# Side-chain changes in a nanobody against a DUF4326 protein

The target, a DUF4326 domain-containing protein from Pseudomonadota: MSRPVRVQLSRQKGWRMPPNTVKVDRTSKWGNSHRIGDDIIVFGGAKAVEVLRNIDAAQAVEAFRTDAARLPPTVWERLRGKNLACWCKIGSPCHADVLLELANAPAQPPGAET

The starting binder, a 118-residue nanobody: EVQLVESGGGLVQPGGSLTLSCAASGFTSDIRVMAWYRQAPGKKRELVAGVESDGTTVYMDSVKGRFTISRDNAKNSVYLQMNSLRAEDTAVYYCAAKDTENYQRKYWGQGTLVTVSS

Here is the predicted structure of the unmutated complex.
């Protein structure tokens, strides 16, 4: 199987979404609500609470990662194996990379004790 | 339709108190985070206080000890008790919320004006 990839959406005439691709931009339920310049609350995994002010793109993506990590892994299952499309420029920080990681993480073996 | 409706703003003297309220409706899942932001003329909107569904709170440094955020999960409502008000607290105050299912989507109210002036 080919690895799922991040896809950049385009408004160019004739551009079409590739097959096996889900749109994860701001109009979807998968979008990142953290915008550059926002003040935001980030709730960490151990109830640690952090306030970030006037955030940049990397901070917006890391805040998305922290928020998403609090949800059960089953939330991301329907993105598994699918390309994820967003307006962000390829190579720039984007929450789609976080979603690719979460959705395609290896399953933990049954009965594993830790 | 998701709606957040703020109330309780007004004119108050320095050192005075106000309670802001925000009622949320139209959410199809539990509301994870409710927060108050404020925007003074010519300034960026800034976070004032937030509360998670489990009761965990956060405050900006300048309001710690003066403002108290609380929520009533049964009414999907959040409150901001503002004490020892100062002129720099003058702003439009906005209620914000995130639900659990669309965790990454934030919803905003229309705002309520607080003026602290002699």
């Amino acid at each position: 199987m080919s690895r799922p990839v991040r896809v950049q959406l385009s408004r160019q005439k004739g551009w079409r979404m590739p097959p096996n691709t889900v749109k994860v931009d701001r109009t979807s339920k998968w979008g990142n609500s953290h915008r550059i310049g926002d003040d935001i609350i980030v709730f960490g995994g151990a109830k640690a609470v952090e306030v970030l002010r006037n955030i940049d793109a990397a901070q917006a993506v890391e805040a998305f990662r922290t928020d998403a990590a609090r949800l059960p892994p089953t939330v991301w299952e329907r993105l598994r194996g699918k390309n994820l499309a967003c307006w962000c420029k390829i190579g720039s920080p984007c929450h789609a990379d976080v979603l690719l990681e979460l959705a395609n993480a290896p399953a933990q073996p049954p009965g594993a004790e830790t | 339709e998701v709606q957040l409706v703020e109330s309780g703003g007004g004119l108050v003297q320095p050192g005075g108190s106000l309670t802001l309220s925000c009622a949320a409706s139209g959410f199809t899942s539990d509301i994870r985070v409710m927060a108050w932001y404020r925007q003074a003329p010519g300034k960026k909107r800034e976070l004032v206080a937030g509360v998670e569904s489990d009761g965990t709170t956060v405050y900006m440094d300048s309001v710690k000890g003066r403002f108290t955020i609380s929520r009533d999960n049964a009414k999907n409502s959040v409150y901001l008790q503002m004490n020892s008000l100062r002129a720099e607290d003058t702003a439009v105050y906005y209620c914000a919320a995130k639900d659990t299912e669309n965790y990454q989507r934030k919803y905003w109210g229309q705002g309520t004006l607080v003026t602290v002036s002699s």

On the target, strands presented hydrophobic Ile41, Phe43, Val49 and Val51, while a helical region and nearby loops supplied Ser33, Phe64, Asp67, Arg70 and Leu71. All structures and binding outcomes here were computed, and none was measured in an assay.

Numbering is sequential along each chain, not by an antibody scheme, and residues belong to the binder unless marked as the target's. Each trial modified the best design so far, called the parent sequence.

## Trial 1

The change p.Arg32Met replaced a CDR1 arginine lying near the similarly charged target Arg70. On introducing it, we saw steady predicted binding, and the parent sequence stayed. Met32 rested against target Arg70, so removing the repulsion apparently was not enough.

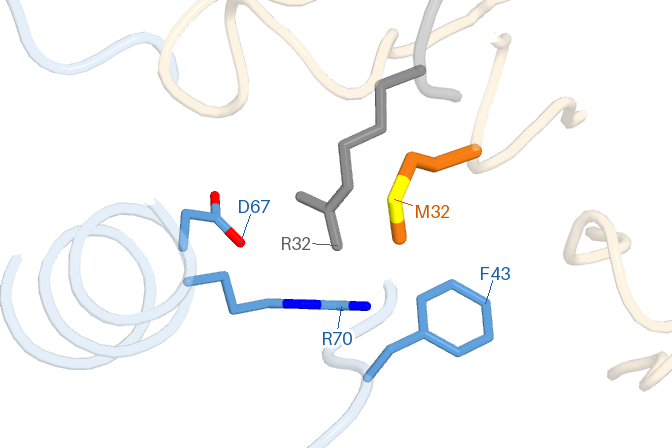
The p.Arg32Met change, old side chain gray and new orange, with target Phe43, Asp67 and Arg70 in blue. Dashes in these pictures mark polar contacts in a single prediction; the text follows the consensus of the predictions, so the two can differ.

## Trial 2

CDR3 received p.Lys98Ser, p.Gln104Ser and p.Lys106Trp. Lys98 had formed a salt bridge with target Asp67, Gln104 had contacted target Ser33 and Phe64, and Lys106 had only grazed the surface. When assessed, the variant was predicted to bind less strongly than the parent sequence. Its placement was uncertain, though losing the salt bridge may have contributed.

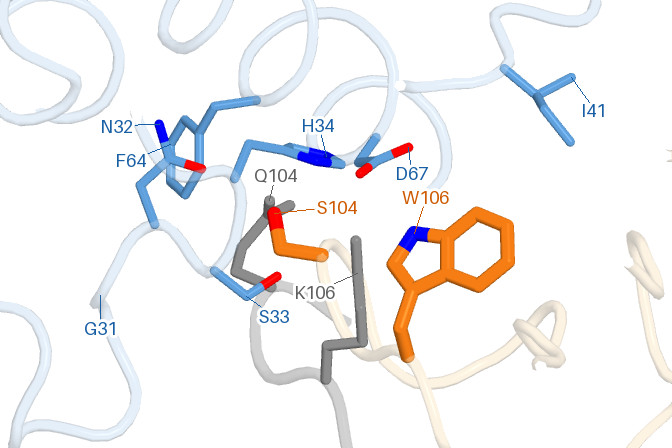
Changes p.Gln104Ser and p.Lys106Trp, with target Ser33, Phe64 and Asp67.

## Trial 3

Here p.Val58Ile altered a CDR2 contact with target Ile41, Val49 and Val51, while p.Gln104Asp replaced the glutamine against target Phe64. Afterward, the modelled binder held on more loosely than the parent sequence. No reliable geometry emerged, but a carboxylate beside an aromatic ring could be costly to bury.

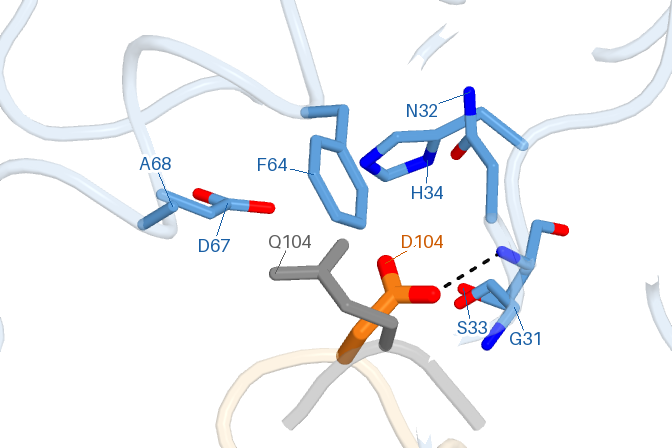
The p.Gln104Asp change, with target Ser33, Phe64 and Asp67.

## Trial 4

This trial combined p.Gly50Val, p.Tyr103Asn and p.Gln104Ser. Gly50 had skimmed target Ile41, while Tyr103 and Gln104 had leaned on target Asp67 and Phe64, respectively. Built from the parent sequence, the variant was the weaker predicted binder. Without a dependable structure, no single change could be blamed.

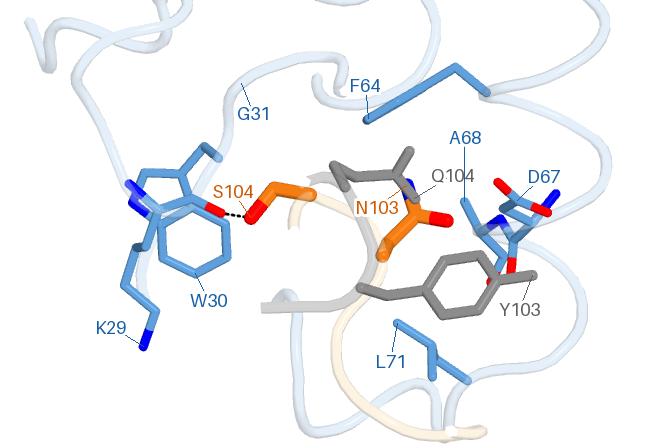
Changes p.Gln104Ser and p.Tyr103Asn, with target Phe64 and Asp67.

## Trial 5

The pair p.Arg32Glu and p.Glu52Asp altered two neighbors of target Arg70: like-charged Arg32 and salt-bridged Glu52. With both, predicted binding ranked alongside the parent sequence, which was retained. Glu32 took over the bridge, while Asp52 kept only its contact with target Phe43. The gain and loss plausibly cancelled.

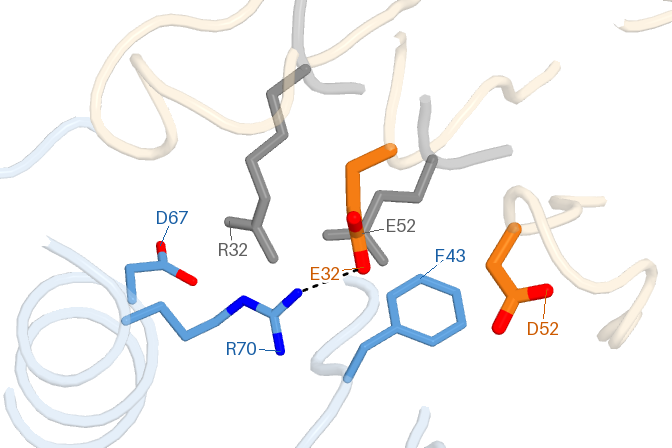
Changes p.Glu52Asp and p.Arg32Glu, with target Phe43 and Arg70.

## Trial 6

In CDR2, p.Thr56Gln lengthened a residue touching target Val49. Introducing it left computed binding steady and the parent sequence in place. Gln56 met the same valine, so its extra reach seemed to add nothing.

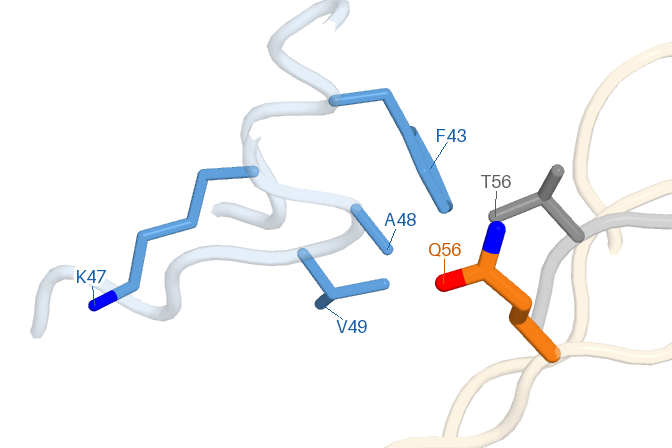
The p.Thr56Gln change, with target Phe43 and Val49.

## Trial 7

Alone, p.Gly50Ser added a side chain where glycine had brushed target Ile41. Assessed against the parent sequence, the variant was predicted to bind less strongly. It could not be placed reliably, but this position may have lacked room or needed glycine's flexibility.

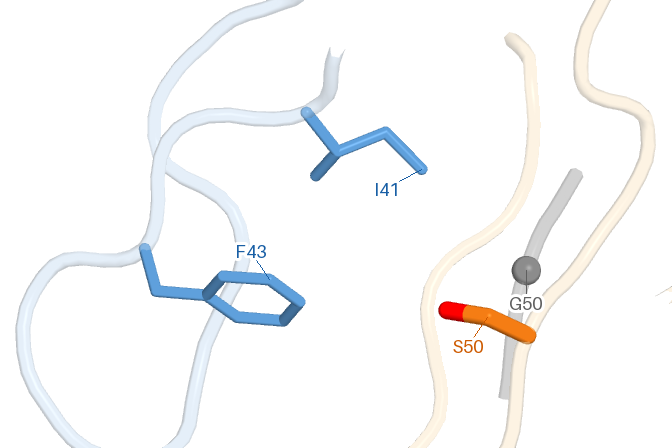
The p.Gly50Ser change, with target Ile41 and Phe43.

## Trial 8

Next came p.Gly50Ala near target Ile41, p.Thr56Val against target Val49, and p.Glu101Asn at a position without a stable partner. After these changes, the binder's predicted hold was looser than the parent sequence's. Its contacts were unresolved, though the result again fitted a preference for Gly50.

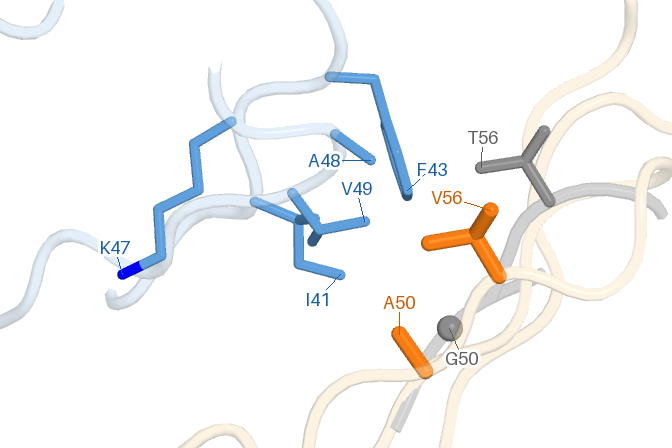
Changes p.Thr56Val and p.Gly50Ala, with target Ile41 and Val49.

## Trial 9

The changes p.Ala35Trp and p.Val58Trp enlarged an alanine just reaching target Ile41 and a valine seated on the target's strands. This derivative of the parent sequence was by far the weaker predicted binder. No trustworthy arrangement emerged; two bulky rings may have crowded the interface.

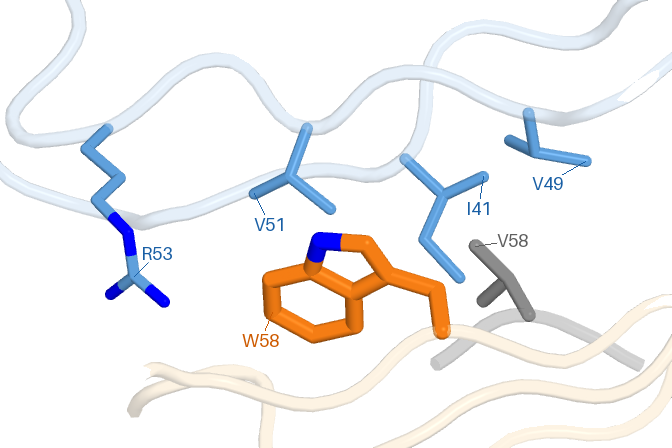
The p.Val58Trp change, with target Ile41, Val49 and Val51.

## Trial 10

CDR3 took p.Tyr103Lys, p.Arg105Leu and p.Lys106Pro. Tyr103 had rested on target Asp67, and the others had grazed target Ser33. With these changes, predicted binding ranked below the parent sequence. The geometry was too uncertain to explain why, although proline could have strained the loop.

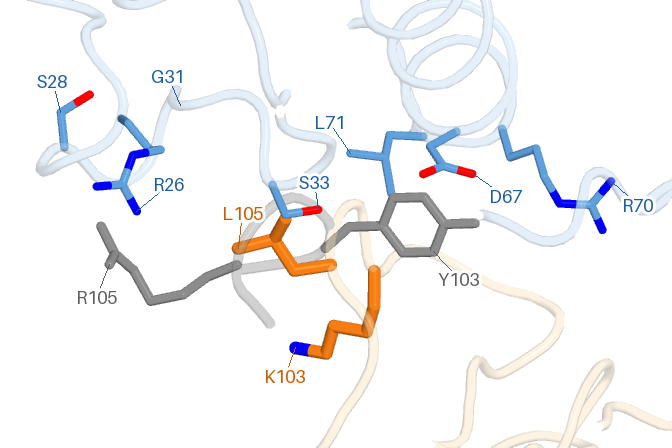
Changes p.Tyr103Lys and p.Arg105Leu, with target Ser33 and Asp67.

## Trial 11

This trial joined p.Arg32Tyr and p.Glu52Ala, removing both charges beside target Arg70, with p.Tyr103Leu beside target Asp67. On introducing them, we saw tighter predicted binding, and this became the parent sequence.

Tyr32 lay against target Phe43 and Arg70 and hydrogen-bonded to target Asp67. Ala52 still touched target Phe43, without the salt bridge. Leu103 nestled among target Phe64, Asp67, Ala68 and Leu71, with a backbone hydrogen bond to target Ser33. Added nonpolar contact probably helped, but no change was isolated.

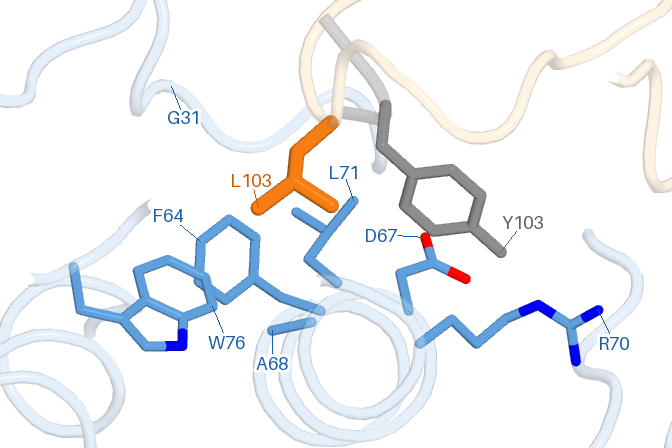
The p.Tyr103Leu change, with target Phe64, Ala68 and Leu71.

## Trial 12

The pair p.Val33Glu and p.Leu103Gln replaced a valine touching target Phe43 and the newly placed leucine. On assessment, the variant was predicted to bind about as strongly as the parent sequence, and was not kept. Glu33 contacted target Ile41 and Phe43, while Gln103 turned to target Lys29 and Trp30. These contacts, plus a hydrogen bond from Tyr32 to target Arg70, may have offset losing the leucine.

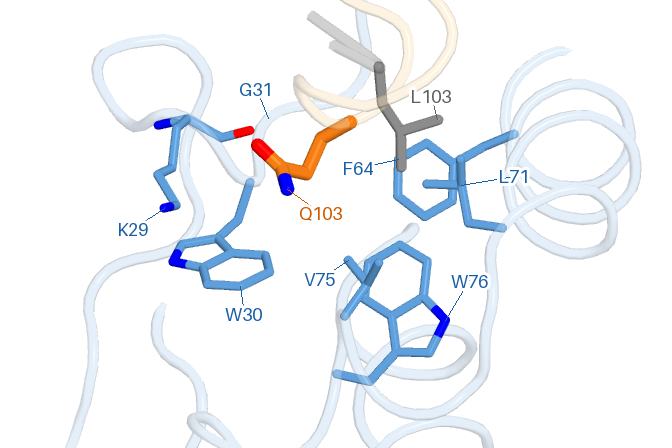
The p.Leu103Gln change, with target Lys29, Trp30 and Phe64.

## Trial 13

The single change p.Gln104Leu replaced a glutamine that now lay against target Lys29 and Gly31. Afterward, the modelled binder held on more tightly than the parent sequence, and replaced it.

The binder shifted, seating Leu104 among target Phe64, Ala68, Leu71 and Trp76, with a backbone hydrogen bond to target Ser33. Ala52 and Thr56 lost touch with target Phe43. Burying leucine in this hydrophobic pocket likely outweighed those losses.

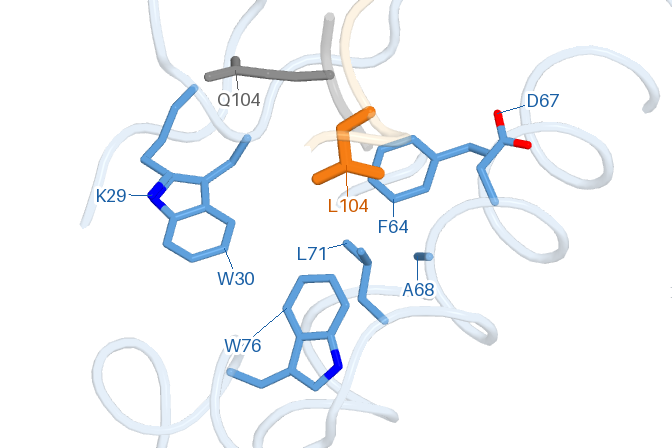
The p.Gln104Leu change, with the old binder overlaid on the new pose, and target Phe64, Leu71 and Trp76.

## Trial 14

Here p.Tyr32Met, p.Thr100Gln and p.Leu103Tyr came together. Tyr32 had hydrogen-bonded to target Gly45 and Arg70, Thr100 had skimmed target Leu71, and Leu103 had met target Arg70 and Leu71. With these changes, predicted binding ranked above the parent sequence, and all were carried forward.

Tyr103 lay along target Asp67 and Arg70, while Met32 and Gln100 made only glancing contact. Tyr37 and Ala52 settled back against target Asp39 and Phe43, respectively. This exchange of contacts did not clearly explain the gain.

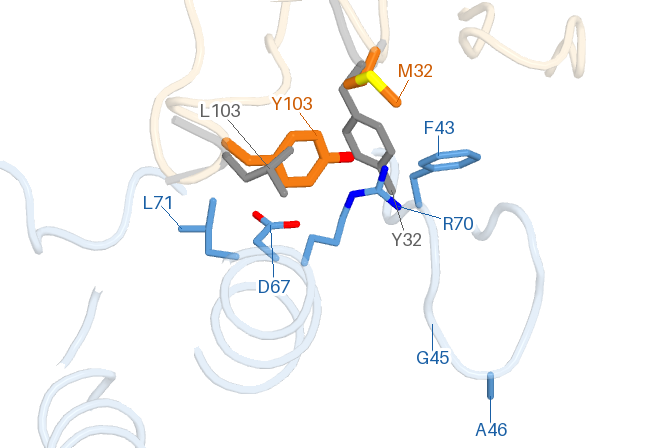
Changes p.Leu103Tyr and p.Tyr32Met, with target Phe43, Asp67 and Arg70.

## Trial 15

The changes p.Ala35Lys and p.Tyr59Trp altered faint contacts with target Ile41 and Arg53, while p.Tyr103Arg removed the ring beside target Asp67 and Arg70. Built from the parent sequence, this was a far weaker predicted binder. Lys35 pressed on target Ile41, Trp59 stayed peripheral, and Arg103 found no lasting partner. Charge against a hydrophobic surface and the lost ring could both have hurt.

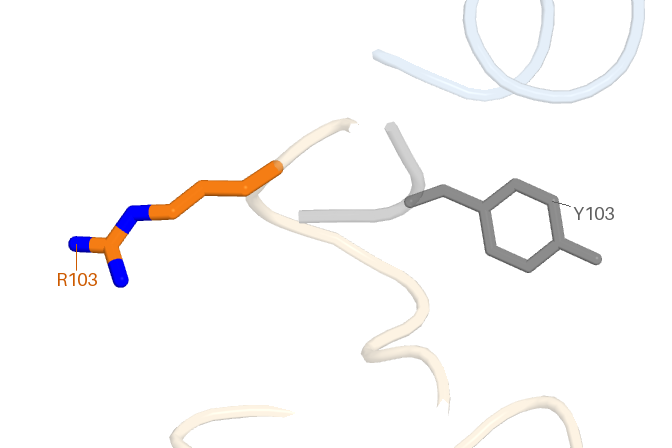
The p.Tyr103Arg change, with the old binder overlaid on the new pose.

## Trial 16

This trial paired p.Val33Leu, at a contact with target Phe43, with p.Lys106Ile, where lysine had brushed target Ser33, His34, Asp39 and Ile40. Introducing them gave tighter predicted binding and a new parent sequence. Leu33 reached target Ile41, Ile106 settled on target Ser33, and Met32 took up target Phe43. Together they probably improved the surface fit.

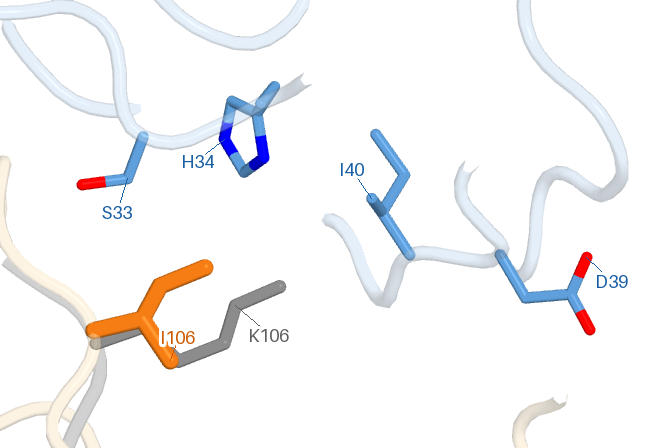
The p.Lys106Ile change, with target Ser33, His34, Asp39 and Ile40.

## Trial 17

The changes were p.Thr56Ile at target Val49, p.Tyr59Trp near target Arg53, and p.Leu104Tyr in the hydrophobic pocket. When assessed, the variant was predicted to bind far less strongly than the parent sequence.

Tyr104 kept the pocket contacts but exchanged the hydrogen bond to target Ser33 for one to the backbone of target Lys29. Ile56 and Trp59 scarcely reached the target, while Met32 and Lys44 lost target Phe43 and Gly37, respectively. The larger ring may have unsettled the fit, though Trp59 also featured in trial 15's large drop.

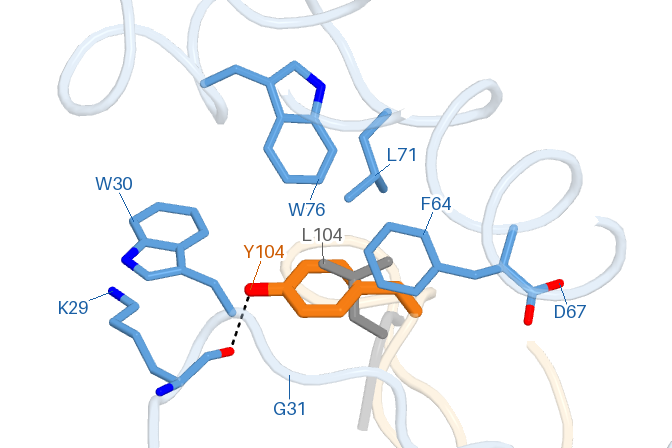
The p.Leu104Tyr change, with target Lys29, Phe64 and Trp76.

## What the target wants from a binder

The best design came from trial 16 and ranked far above the start in predicted binding: EVQLVESGGGLVQPGGSLTLSCAASGFTSDIMLMAWYRQAPGKKRELVAGVASDGTTVYMDSVKGRFTISRDNAKNSVYLQMNSLRAEDTAVYYCAAKDQENYLRIYWGQGTLVTVSS

It carried p.Arg32Met, p.Val33Leu, p.Glu52Ala, p.Thr100Gln, p.Gln104Leu and p.Lys106Ile.

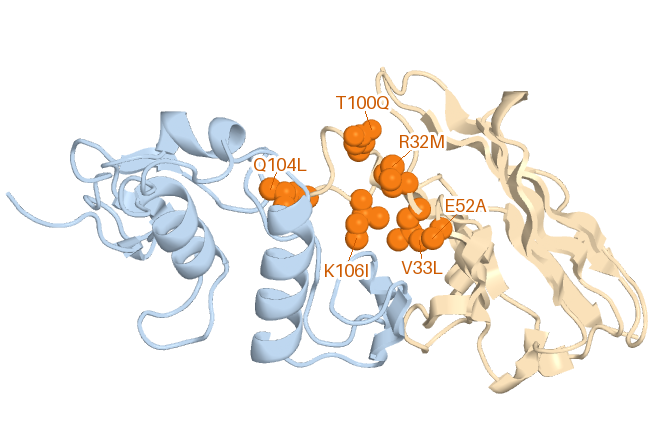
The final complex, target pale blue and binder pale orange, with side chains differing from the start as orange spheres.

The predictions favored covering two hydrophobic surfaces. Leu104, the only gain isolated by a single change, occupied the pocket at target Phe64, Ala68, Leu71 and Trp76. Met32, Leu33, Leu47, Ala52 and Val58 covered the target's strands with small or medium nonpolar side chains. Around these, the favored design had aromatic Tyr103, aliphatic Ile106, a Lys98 salt bridge to target Asp67, and framework Tyr37 and Lys44 making polar contacts with target Asp39.

The predictions argued against replacing Gly50. With less certainty, because the changes came in groups, they also disfavored bulk at positions 35, 58 and 59, positive charge at 103, and serine, aspartate or tyrosine at 104.